# Sequence changes in a minibinder against RsmD

The target is the 16S rRNA (guanine(966)-N(2))-methyltransferase RsmD from the Terrabacteria group.

Target sequence: MARLRVGGGESRGRRLKAPKGIRPTQSMVKAAIFNIVGPGIEGAHVLDLFAGSGAIGIEALSRGAAEVTFVDREPRGLAILRQNLDALELKERARVVRGDVVRWLESSPEPLTRAGLVFLDPPYEDVVLDRALRVLDRMLTDAVVVAEHSRRQTLPALTRLKVDRERRYGDTMVTVLRVAPGARTAHTE

Starting binder: MDVKKMSPEEKEKLFIKLMPEMIKEYEKMKENGDSGVTEEEFAEDMKSFISSFESNPIAFFVFILN

Structure prediction before any mutation:
Amino acid sequence: MARLRVGGGESRGRRLKAPKGIRPTQSMVKAAIFNIVGPGIEGAHVLDLFAGSGAIGIEALSRGAAEVTFVDREPRGLAILRQNLDALELKERARVVRGDVVRWLESSPEPLTRAGLVFLDPPYEDVVLDRALRVLDRMLTDAVVVAEHSRRQTLPALTRLKVDRERRYGDTMVTVLRVAPGARTAHTE
Amino acid sequence: MDVKKMSPEEKEKLFIKLMPEMIKEYEKMKENGDSGVTEEEFAEDMKSFISSFESNPIAFFVFILN
Repeated sequence: MARLRVGGGESRGRRLKAPKGIRPTQSMVKAAIFNIVGPGIEGAHVLDLFAGSGAIGIEALSRGAAEVTFVDREPRGLAILRQNLDALELKERARVVRGDVVRWLESSPEPLTRAGLVFLDPPYEDVVLDRALRVLDRMLTDAVVVAEHSRRQTLPALTRLKVDRERRYGDTMVTVLRVAPGARTAHTE
Repeated sequence: MDVKKMSPEEKEKLFIKLMPEMIKEYEKMKENGDSGVTEEEFAEDMKSFISSFESNPIAFFVFILN
């Protein structure tokens, strides 16, 4: 059996590496997210909260999501997102919202009721994750929430959303939450 | 850096270079106690990674680079 010896060429004082901008840990996190939620993406209405340039929501569209709503306050990321959606011909199934994510969640009951999958990746070391999760806990009806956060961040106490799965790559934690079977929203009563 | 201008061959070569880097980083995390992910779970996660590239290489690199 012939064995190919894979040697990364080493130049004097520097190894040849993957192209700039690709980070293995973040790539593993993204792979884990879609391994876990991939079966549920086809036909889903998806929220990409704190979307940035929209990497996660774009992947969901590529996997057959019916619609993705991207929410972020930063115009630079949203400009890149719009360019990517146009270049990939995904605009027809995308909605791009510029605004404060928590405020948008509090004023948007209809999108939250329709959502089947929610991505949540706010800035680290920020109370914004807690606030977003508390709104989602009250308002989601039948959805999966994927929260990317520091492994050192403790999630708030929630009543309807329950942790289903966790994945940890380095300092990054992915927590998958689902609405508990038979739970009712306090809002709908 | 402009993924849309890359040929299919260039995209595949770039993807092939990524796999060893992913494996190396995972093994480093295991040695340091920095991962709660088993080898079986990592393998399943990497199948999802491969599937993303095969399905839409351009969207894949937008996904990975952002």

All structures and binding outcomes described here are computed predictions, not measurements.

(1) The L14G/E25N/E41A variant is predicted to associate with the target far less readily than its parent, the starting binder. In the parent, L14 and E25 of helix 1 rest against target P19 and P24/M28 respectively, and E25 hydrogen-bonds to target T25. E41, in helix 2, forms a salt bridge with target R167. Shorter side chains may forfeit these contacts, but the variant cannot be placed reliably. It is discarded.

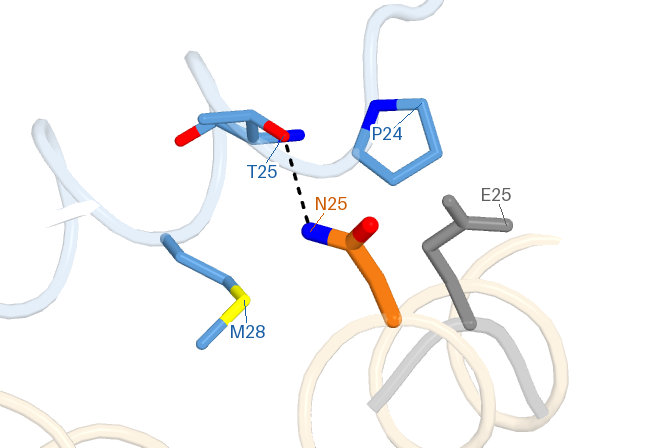
E25N beside target P24, T25 and M28, with the old side chain gray, the new one orange and target residues blue. Each close-up shows one of several predicted models, with close polar atoms joined by dashes; a bond that most other predictions lack is treated as absent in the text.

(2) With S35W/F63Y/N66T, modelled affinity is far lower than that of the parent, which is kept. Loop residues S35 and N66 originally hydrogen-bond to the target's R168 backbone and S53 respectively, while F63 of helix 3 nestles among target K30, F34, A55, I56 and E59. An added hydroxyl may fit poorly there, though no dependable complex emerges to show it.

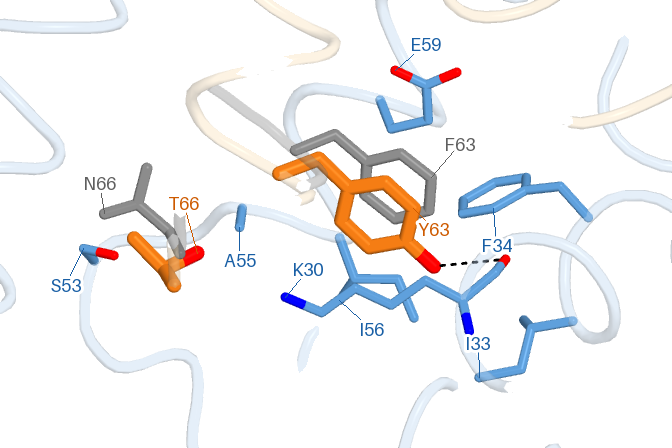
F63Y and N66T near target K30, F34, S53, A55 and E59.

(3) Carrying S55R/V62Y, the binder is improved in predicted binding and becomes the parent. In helix 3, V62 meets target N84, whereas Y62 reaches target L88. Position 55, in helix 2, goes from grazing target S62 to lying against target R63, and binder L18 gains target P19. The added packing may outweigh repulsion between the two arginines.

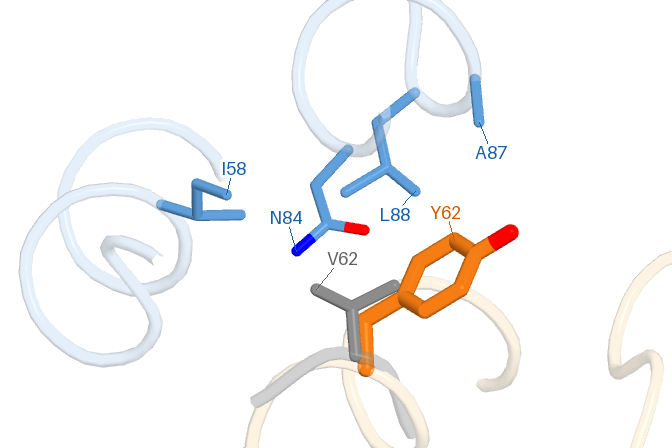
V62Y with target I58, N84, A87 and L88.

(4) V37E/S52W modifies the binder next, and computed affinity falls sharply, so the parent stands. Its loop residue V37 lies against target R167 and Y169, and S52 of helix 2 hydrogen-bonds to target E59 and R63. Charge at a packing position or bulk at a small polar site could be responsible; the variant's placement is too uncertain to tell.

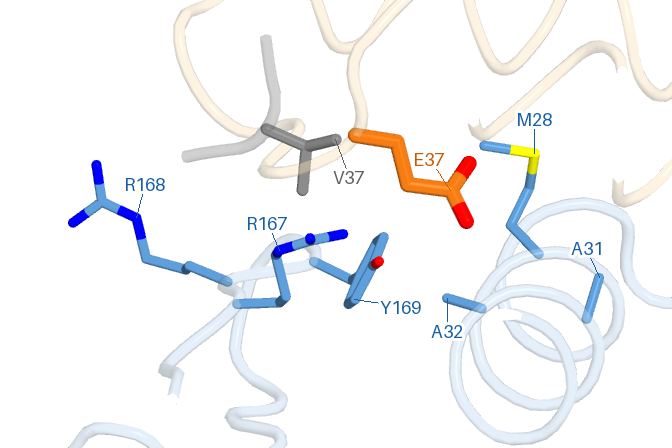
V37E near target M28, R167 and Y169.

(5) Given K13A/G36D/E41S, predicted binding drops steeply, and the changes are rejected. A13, in helix 1, brushes target L16, where lysine has no stable partner. In the loop, D36 still hydrogen-bonds to target R168, but glycine's backbone-to-backbone pairing is gone. S41 gives up the salt bridge to target R167, which also loses binder V37. A looser hold on this target strand is a plausible cause.

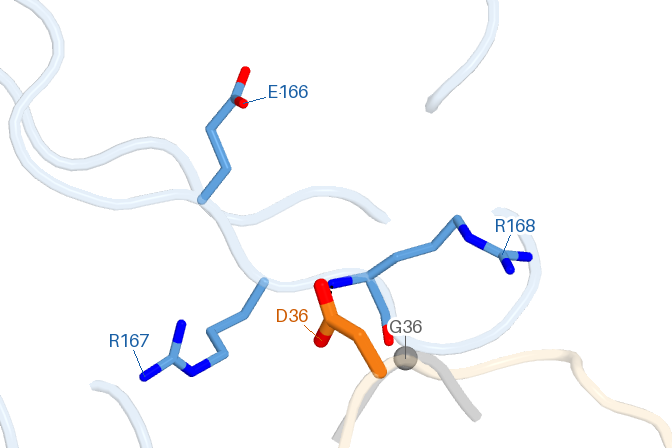
G36D alongside target E166, R167 and R168.

(6) The E41Y/Y62W variant is expected to associate far less readily than the parent and is set aside. Y41 still touches target R167 but cannot pair with its charge. W62 leaves target L88 for S53, I58, I80 and N84. Binder D34 also loses backbone hydrogen bonds to target R168 and G170, suggesting that new packing fails to replace lost polar contacts.

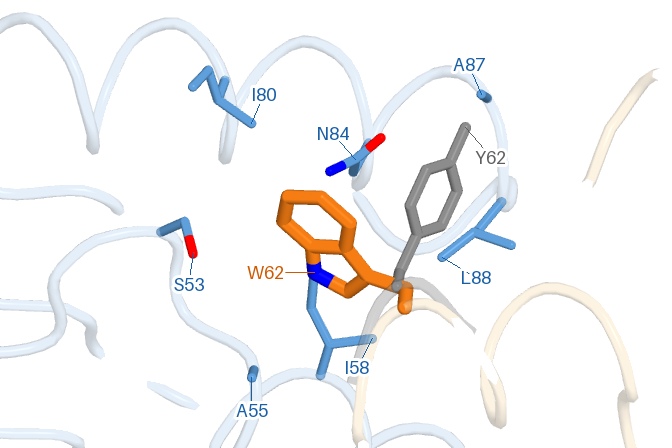
Y62W among target S53, I58, I80, N84 and L88.

(7) For K17S/S35I/F49L, modelled affinity is higher than the parent's, and all three changes carry forward. In helix 1, a lysine that only skims the target gives way to S17, which contacts target L16 and A18 and hydrogen-bonds to the target's K17 backbone. I35 turns a marginal contact with target R168 into a backbone hydrogen bond and leans on target Y169. In helix 2, L49 keeps target A31 but loses S27, so the gain may come from the other two.

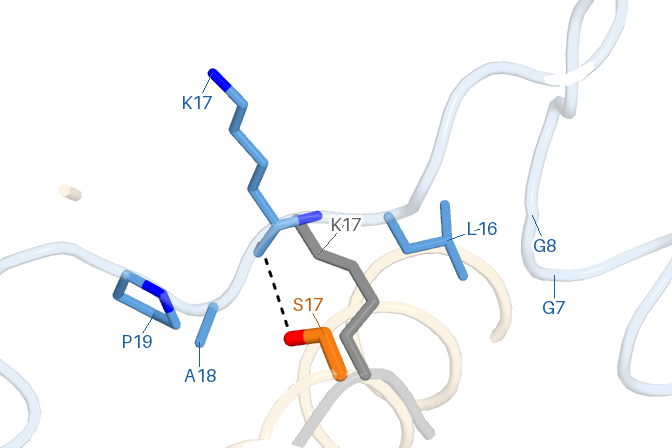
Binder K17S beside target L16, K17, A18 and P19.

(8) Carrying M29W/Y62S, the binder is severely impaired in predicted binding, and the parent remains. W29, in helix 1, keeps methionine's target partners: T25, M28, Y169 and G170. S62 abandons the ring's contacts with target N84, A87 and L88, and binder G36 loses its backbone pairing with target R168. Either the missing ring or crowding by tryptophan could account for the loss.

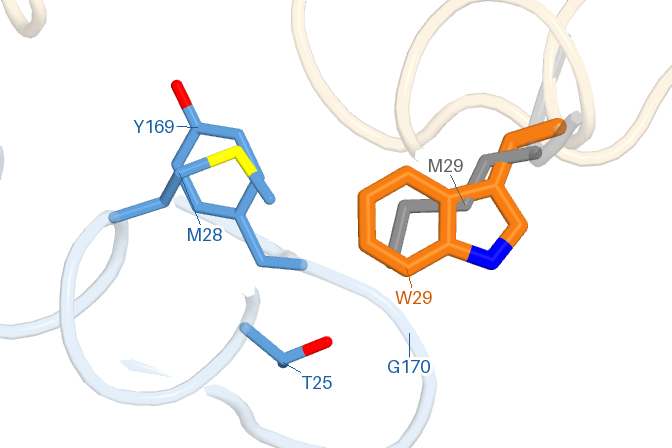
M29W with target T25, M28, Y169 and G170, the old binder superimposed on the new pose.

(9) When E44T/Y62H modifies the binder, computed affinity holds roughly steady, and the parent is retained. T44, in helix 2, hydrogen-bonds to target N35, which glutamate hardly reaches. H62 loses target A87 and L88 but stays against N84 and hydrogen-bonds to it. The polar gains may offset the smaller ring's reduced packing.

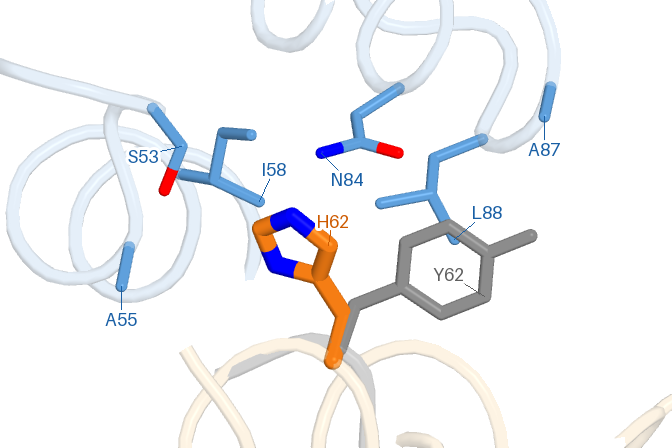
Y62H near target N84, A87 and L88.

(10) With D45Y/S52T, predicted binding drops markedly, and neither change is kept. D45, in helix 2, forms a salt bridge with target R167 and hydrogen-bonds to target N35 and Y169. In the variant the binder shifts, and Y45 instead meets target K30, A31, E59 and R63. T52 retains a hydroxyl yet loses serine's hydrogen bonds to target E59 and R63. Disruption of these polar networks probably underlies the decline.

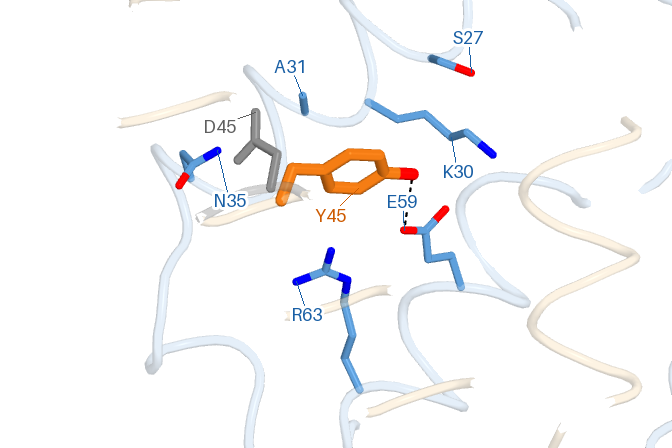
D45Y with target K30, A31, E59 and R63, the old binder superimposed on the new pose.

(11) The M29E/F42I/A59N variant is predicted to associate much less readily than the parent and is dropped. M29 and the helix 2 residue F42 both cover target M28 and Y169, while A59 of helix 3 touches target L88. Adding polarity and removing a ring may suit these largely nonpolar surfaces poorly, but no trustworthy arrangement is obtained.

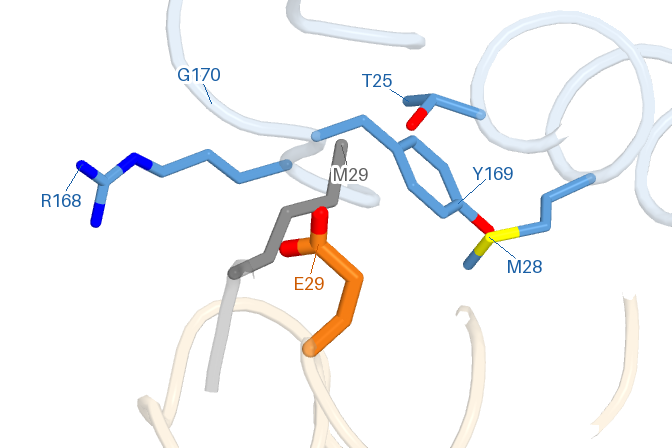
M29E near target T25, M28, Y169 and G170.

(12) For F42K/E44H, modelled affinity is far lower, leaving the parent in place. The new contacts cannot be assigned with confidence. Because E44 only grazes target N35, the likelier cause is a charged lysine replacing the ring that rests on target M28 and Y169.

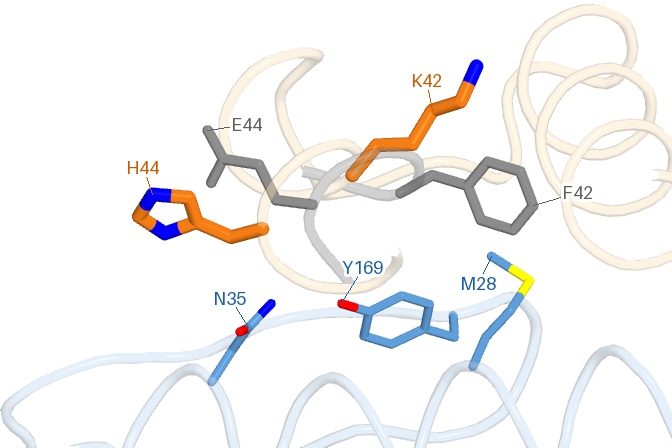
F42K and E44H with target M28, N35 and Y169.

(13) Carrying S17V/I64Q, the binder is greatly impaired in predicted binding and is not retained. V17 contacts target L16, K17 and A18 but lacks serine's hydrogen bond. In helix 3, Q64 exchanges packing against target S27 for a hydrogen bond to it. Neighbouring F63 loses its backbone bond to target K30 and its contacts with target F34 and E59, which may be the greater cost.

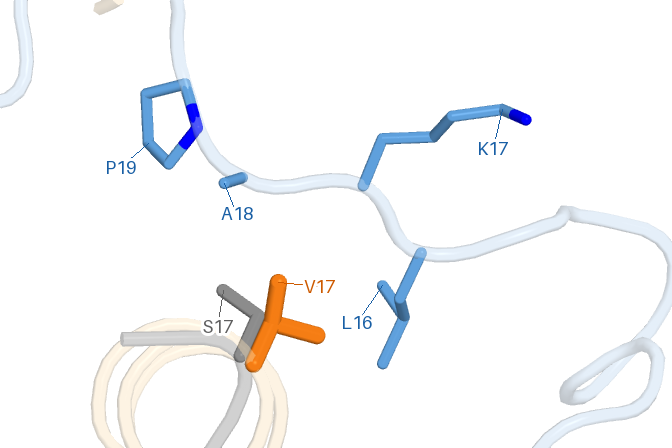
S17V beside target L16, K17, A18 and P19.

(14) M22I/A59V modifies the binder, and computed affinity rises, making this variant the parent. Binder I22, in helix 1, keeps target S27 and M28 while releasing P24. V59 extends alanine's contact with target L88 to target I58 and S62, plausibly filling space with nonpolar bulk. Binder I58 loses target L88, but Y26 gains target M28, S48 gains target F34, and Y62 hydrogen-bonds to the target's S53 backbone.

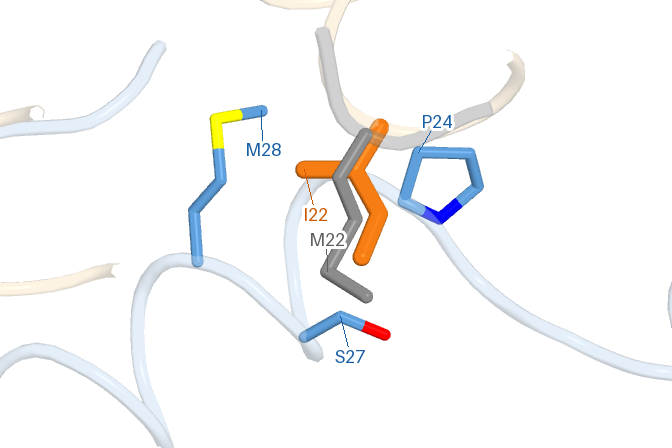
M22I with target P24, S27 and M28.

(15) Given S17W/L65E, predicted binding drops, and the parent is kept. W17 lies against target L16, A18 and P19, a loop that S17 only brushes in this parent. In helix 3, L65 meets target P19, whereas E65 brings a charge beside nonpolar target I22. That mismatch may contribute, as may the packing lost by binder L18, D45 and S48 against target P19, R167 and F34 respectively.

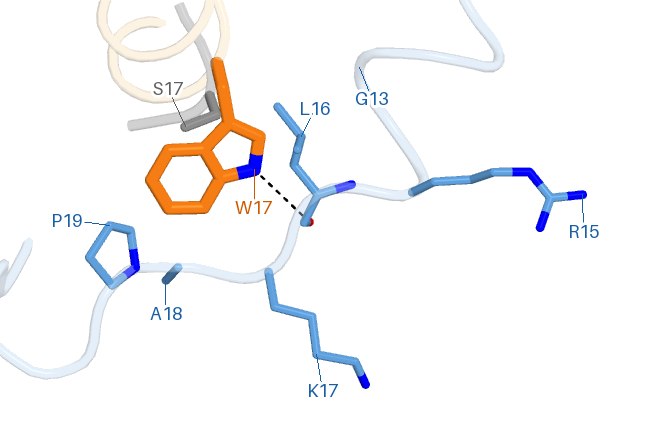
S17W near target L16, A18 and P19.

The best design carries S55R/V62Y, K17S/S35I/F49L and M22I/A59V. It is predicted to bind far better than the starting binder, with a confidently modelled interface.

Final binder: MDVKKMSPEEKEKLFISLMPEIIKEYEKMKENGDIGVTEEEFAEDMKSLISSFERNPIVFFYFILN

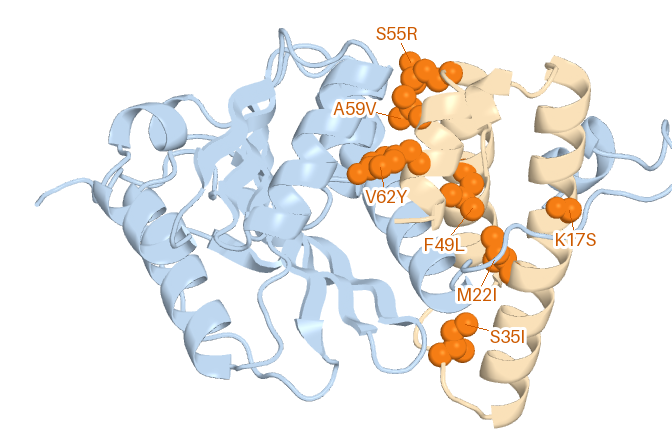
The final complex, with the target pale blue, the binder pale orange and side chains that differ from the start as orange spheres.

Every variant combines changes, so preferences at single positions are inferences. Along the target's R167–Y169 strand, the predictions favor glycine at binder position 36 for backbone pairing, nonpolar I35 and V37 beside it, and acidic E41 and D45 facing target R167. Around target M28 they favor hydrophobic side chains at binder positions 22, 29 and 42. Serine suits position 52, where it hydrogen-bonds to target E59 and R63, and appears acceptable at 17. In helix 3, they favor valine at 59, a medium-sized ring such as tyrosine or histidine at 62, phenylalanine at 63, and aliphatic residues at 64 and 65. They argue against removing either acid, enlarging positions 36 or 52, and placing charged or polar groups at the nonpolar contacts.